The target is the bacterial ADP-ribose pyrophosphatase YjhB, of the NUDIX family.

Target sequence: MSDTTHFQYCQKLVVIDPAANRVLLARRKGEADYDGVYSLIGGKMETTDGSILDAIRREKEEEIGKAPTISIAEDISYNVHFRKKDGNSMILPHFYAEYEGGDIELNDEYSDYAWVPVDQLGEFEPKIDTIPAAVRWATEIGATVKKSRGLTRL

Starting minibinder sequence: MILFSKRFPDGSELRIYIEGGKIYVEVDDGKDEFVKNSIKFRAGKVALEYLLSALRTIRWAAEDMGSKDAEEAAKELEKIVEELIEALS

Computed backbone of the complex, before any changes:
Amino acid sequence: MSDTTHFQYCQKLVVIDPAANRVLLARRKGEADYDGVYSLIGGKMETTDGSILDAIRREKEEEIGKAPTISIAEDISYNVHFRKKDGNSMILPHFYAEYEGGDIELNDEYSDYAWVPVDQLGEFEPKIDTIPAAVRWATEIGATVKKSRGLTRL
Amino acid sequence: MILFSKRFPDGSELRIYIEGGKIYVEVDDGKDEFVKNSIKFRAGKVALEYLLSALRTIRWAAEDMGSKDAEEAAKELEKIVEELIEALS
Repeated sequence: MSDTTHFQYCQKLVVIDPAANRVLLARRKGEADYDGVYSLIGGKMETTDGSILDAIRREKEEEIGKAPTISIAEDISYNVHFRKKDGNSMILPHFYAEYEGGDIELNDEYSDYAWVPVDQLGEFEPKIDTIPAAVRWATEIGATVKKSRGLTRL
Repeated sequence: MILFSKRFPDGSELRIYIEGGKIYVEVDDGKDEFVKNSIKFRAGKVALEYLLSALRTIRWAAEDMGSKDAEEAAKELEKIVEELIEALS
């Protein structure tokens, strides 16, 4: 039986602490690819998730715990879509999120985390290559969301 | 409904369209990658502000892809939306 799919949908949260203009990155562990590399939190939508929001809430609670207060702008997403050489597609929707407090408790997917000032992101390594574009997008959306009150508590 | 669609000599394409209650602004490198903003359709000035942000970020994505014509087209559309927002303020 083939385990290959035609596409994977992996939602990512760009979690900003707006008081300090910092982005949450978490260091992967135990993966064949990108082990020890900082990434955005998030993961694959599962067929048992009731909605995209349900999937995001599940991943947030699994990866950083229930205590952090996180709200997202669910009405807009930044989707990177590329076709891999094996013919399968990768869809990476990114959502802007705001952190308002609460202790982060990582699960066993991550070894540690960092709050990286947005203006120092270019020098911060090792990180996933797509993070700077996603954070640039999130910064733009954060300014727009403040005008519209378009945030949903997770 | 297609609002804008143009293919450029380098093979890239810039598209703006409405489908399923959402506005999409996307750039396609003409090979194996595209990037898009997906915006829940809204009325009024809020829609224009989300569209402006979508165009700005797609201009950045076009730049990152090396799609210079798409980048310039997004920049010109960005200016038009800025002017519309100002006129409606």

Every structure and every effect on binding described here is a computer prediction, not a measurement.

Would T57I strengthen how the binder grips the target? No, the predicted grip is far weaker. T57, on the binder's first helix, rests against target W137 and E140. Isoleucine keeps both contacts and reaches target Y78, but binder D32 loses its backbone hydrogen bond to target R83. Extra nonpolar contact in one place may come at a cost elsewhere, and the starting sequence remains the working design.

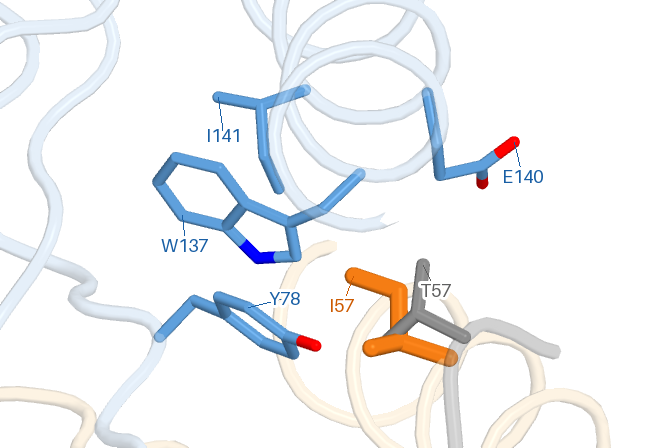
T57I, with the old side chain in gray, the new one in orange, and target Y78, W137, E140 and I141 in blue. The close-ups each come from a single predicted structure, whose polar contacts are dashed; the text goes by what most predictions agree on, which may be fewer bonds.

Is Y50W likely to make the binder stickier toward the target? No, it is predicted to be far less sticky. On the same helix, binder Y50 lies against target I76 and T144 and hydrogen-bonds to target S148. With tryptophan, the binder cannot be placed reliably. The larger ring lacks tyrosine's hydroxyl and may fit this space poorly.

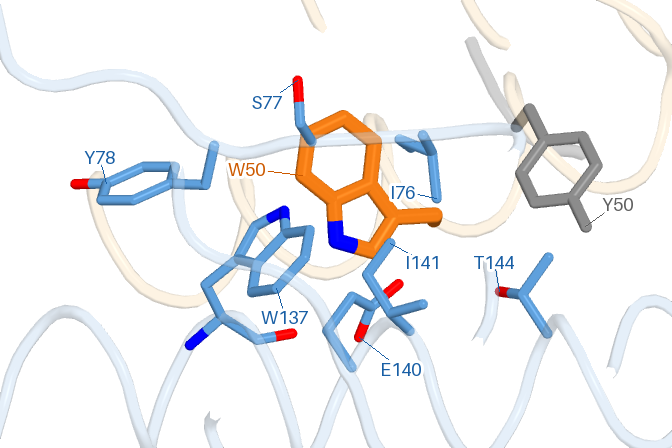
Y50W overlaid on the working design's pose, near target I76, I141 and T144.

If we swap in T57W, does the binder hold on any differently? Yes, it loses much of its modelled hold. Tryptophan trades threonine's contact with target E140 for Y78 and R136, keeps W137, and hydrogen-bonds to the backbone of target A133. The binder shifts, perhaps to accommodate the ring, and its D32, F34 and S53 lose hydrogen bonds to target R83, H81 and E140, respectively.

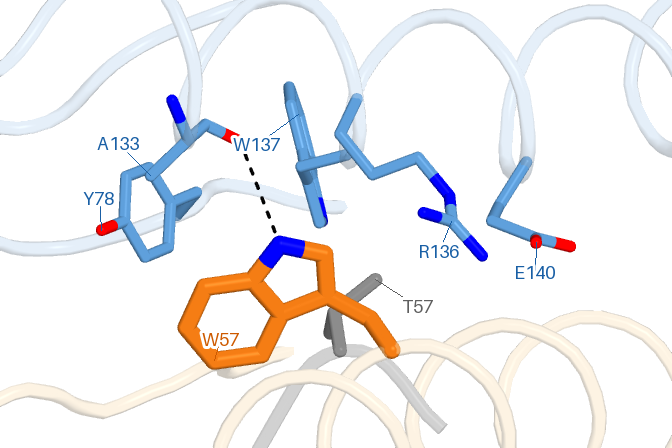
T57W among target Y78, A133, R136, W137 and E140.

What does D32L do to binding? It greatly weakens predicted binding. Binder D32 sits in a loop just before the fourth strand, bonded backbone to backbone with target R83, and the leucine variant has no dependable docking position. Leucine has the same backbone groups, so aspartate may matter for shaping the loop.

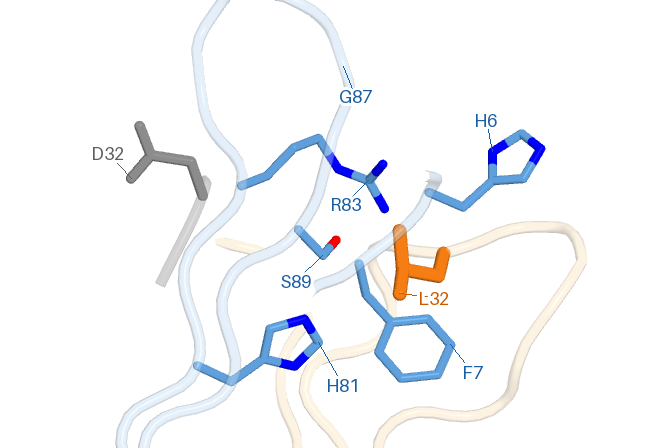
D32L overlaid on the working design's pose, near target H81, R83 and G87.

Would V35S tighten the binder's grip? No, the computed grip is much looser. V35, on the binder's fourth strand, nestles against target Y78 and V80, whereas serine leaves the complex uncertain. A small polar side chain is probably a poor cover for this hydrophobic patch.

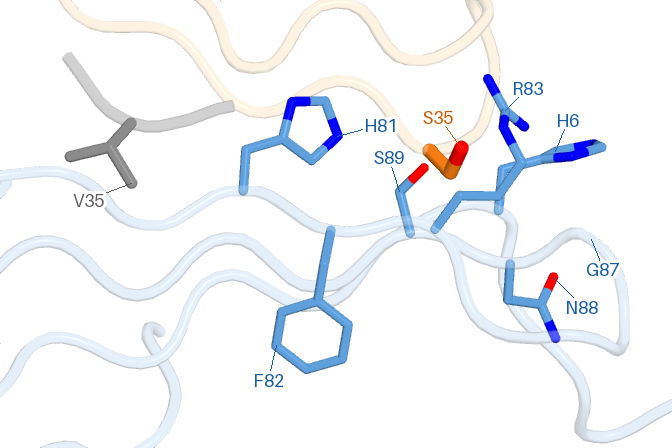
V35S overlaid on the working design's pose, with target H81, F82 and R83.

Is N37S likely to make the binder stickier? No, it is expected to be much less sticky. Binder N37, farther along that strand, hydrogen-bonds to target W137. No trustworthy arrangement emerges with serine, which can also form hydrogen bonds but may be too short to make this one.

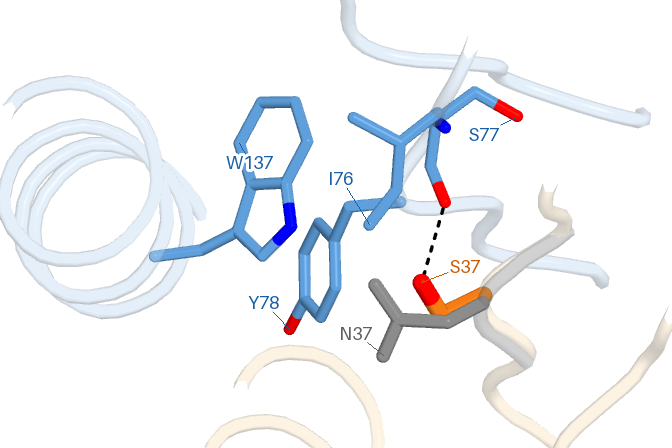
N37S beside target I76, S77, Y78 and W137.

If we swap in K40R, does the hold change? Not really; it is predicted to be about the same. K40, on the binder's fourth strand, touches target D75 and shares a backbone hydrogen bond with it. Arginine keeps both and adds salt bridges to target E74 and D75. Such charge pairs may gain little in competition with water, and the substitution is not kept.

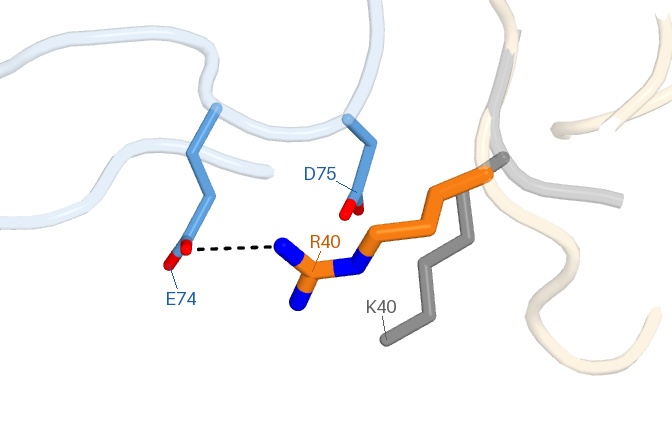
K40R with target E74 and D75.

What does D32E do to binding? It sharply weakens modelled binding. Glutamate preserves the charge, yet the binder, previously bonded here to the backbone of target R83, has no reliable placement. Taken with D32L, this suggests that the loop needs aspartate's particular geometry, though the contacts alone do not show why.

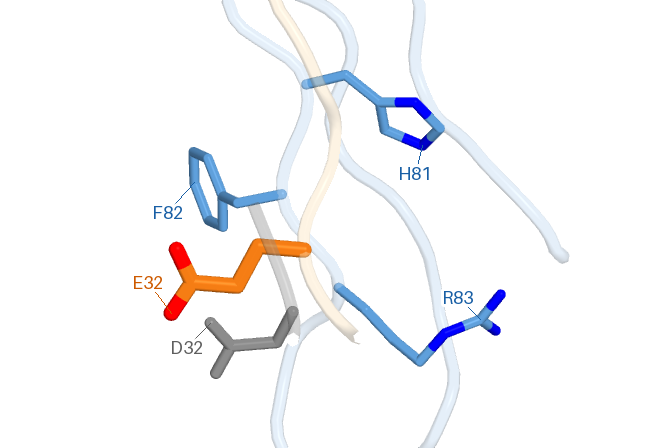
D32E overlaid on the working design's pose, near target H81, F82 and R83.

Would W60Q strengthen the grip? No, the predicted grip falls a long way. W60, on the binder's first helix, leans on target R136 and E140, and with glutamine the docking becomes doubtful. A broad aromatic ring can cover the carbon stems of these charged residues, which a slender amide probably cannot.

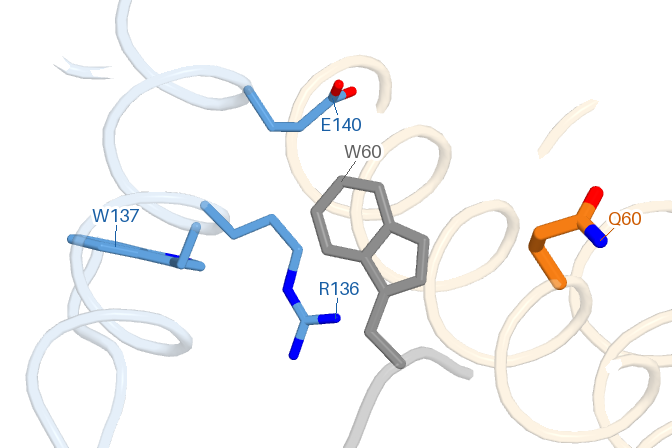
W60Q overlaid on the working design's pose, with target R136, W137 and E140.

Is W60K likely to make the binder stickier? No, it is computed to be far less sticky. Lysine could in principle pair with target E140, but it might also repel target R136, and no convincing complex results. Both substitutions at this position point to the loss of the ring as the likely problem.

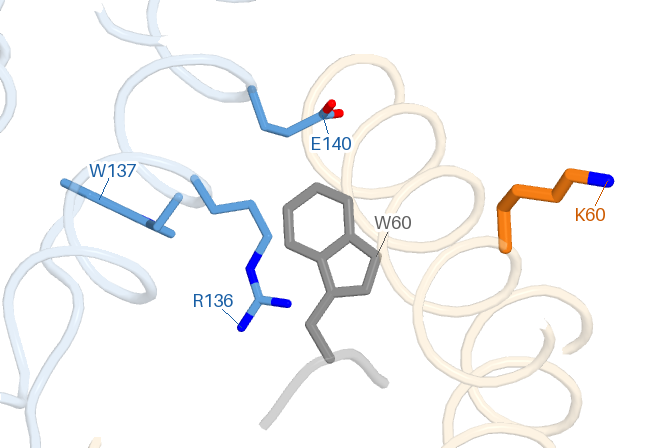
W60K overlaid on the working design's pose, with target R136, W137 and E140.

If we swap in K36S, does the binder hold on differently? Yes, it is predicted to hold on better. K36, on the binder's fourth strand, makes only a backbone hydrogen bond with target N79. Serine retains it and adds another hydrogen bond to N79. Binder S38 also gains hydrogen bonds to target S77 and N79, and binder R42 settles against target D75. The short hydroxyl side chain may let the paired strands fit more neatly. K36S joins the working design.

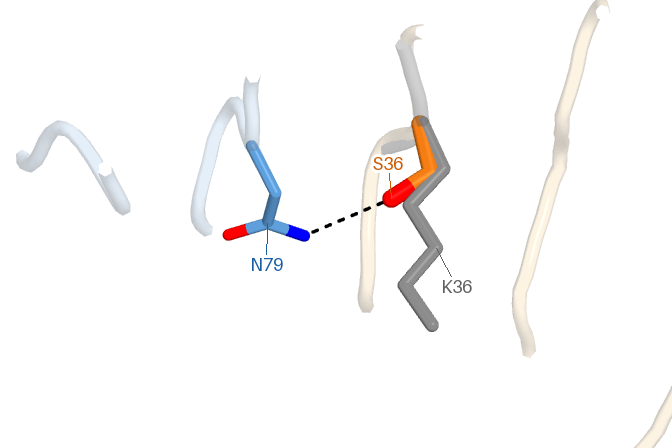
K36S next to target N79.

What does T57W do to binding with S36 in place? Nothing notable; predicted binding holds steady. Tryptophan again reaches target Y78, R136, W137 and the A133 backbone. Binder V35, Y50 and W60 gain contacts with target V80, I141 and A133, respectively, while binder S53, R56 and W60 lose interactions with target E140. This time the backbone bonds to target H81 and R83 survive, suggesting that a better-anchored strand tolerates the bulk. The working design keeps T57.

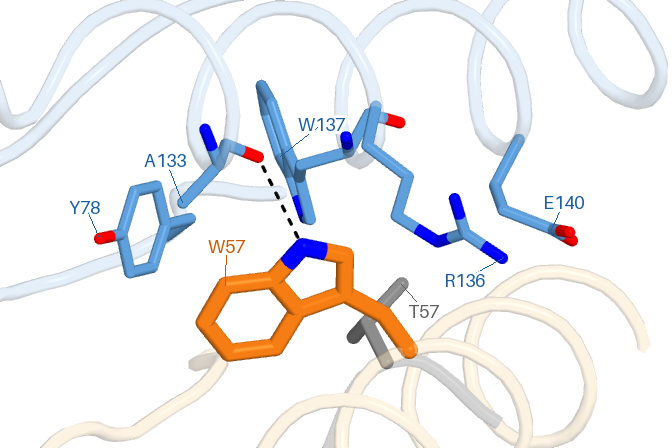
T57W in the S36 design, among target Y78, A133, R136, W137 and E140.

Would K40R strengthen this working design's grip? No, modelled binding stays roughly where it was. Binder K40 now already forms a salt bridge with target E74. Arginine adds one to target D75 and preserves the backbone bond, but extra charge pairing again seems to be worth little, so it is not carried forward.

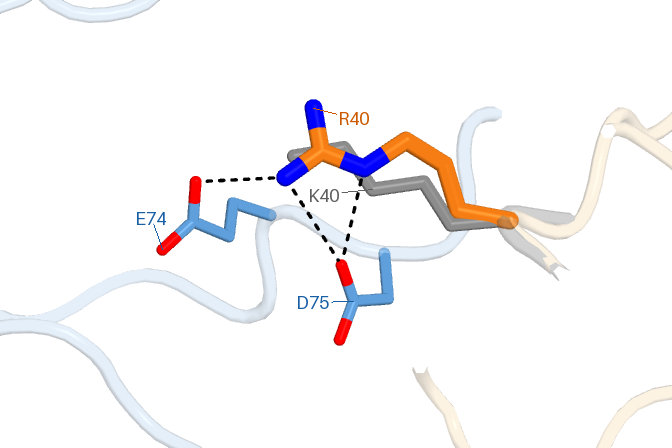
K40R in the S36 design, with target E74 and D75.

Is R42Y likely to make the binder stickier? No, the prediction is about unchanged. Binder R42, in a loop, forms a salt bridge with target D75, which tyrosine only grazes. Binder K40 loses its bridge to target E74, and binder V46 its contact with target S148. In return, binder Y50 engages target V145 and S148, and binder S36 gains a backbone hydrogen bond to target N79. The changes appear to cancel, and R42 stays.

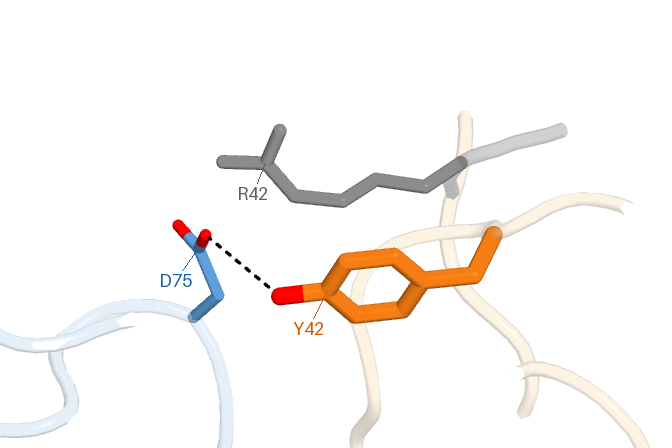
R42Y beside target D75.

If we swap in K40S, does the binder hold on any differently? Yes, its predicted hold improves. Serine still touches target D75 and keeps the backbone bond, while the salt bridge to target E74 disappears and binder R42 sits less snugly on D75. These contacts do not explain the gain; possibly a short side chain is easier to accommodate here than a long, flexible one. K40S is kept.

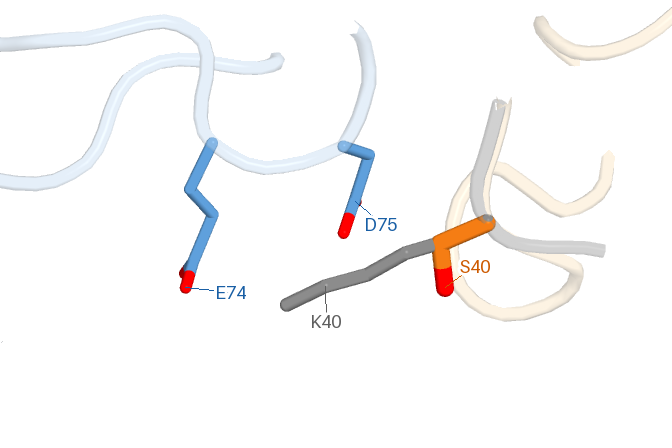
K40S with target E74 and D75.

The best design overall is K36S+K40S, which has a confidently modelled interface and is predicted to bind far better than the start.

Final sequence: MILFSKRFPDGSELRIYIEGGKIYVEVDDGKDEFVSNSISFRAGKVALEYLLSALRTIRWAAEDMGSKDAEEAAKELEKIVEELIEALS

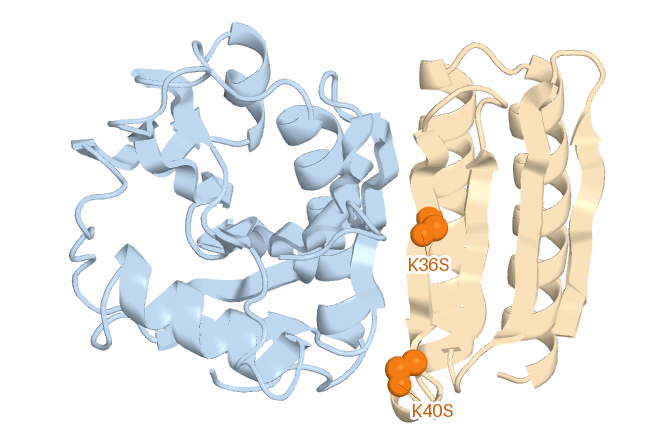
The final complex, with the target in pale blue, the binder in pale orange, and the side chains from K36S+K40S as orange spheres.

The predictions favor a binder that pairs a strand with the target's stretch from D75 to R83, through backbone hydrogen bonds at binder positions 32, 34, 36, 38 and 40. Serine is preferred over lysine at 36 and 40, with binder S36 and S38 adding hydrogen bonds to the target strand. The binder also does best with aspartate at 32, hydrophobic valine at 35 against target Y78, and asparagine at 37 reaching target W137.

On the binder's helix, the favored design places Y50 against target I76 and T144, and the broad ring of W60 over target R136 and E140, while binder S53, R56 and a compact T57 gather around that glutamate. The predictions argue against enlarging the ring at binder position 50 or replacing the one at 60 with a flexible polar chain. Added bulk at 57 is neutral at best, and extra salt bridges from position 40 bring no predicted benefit.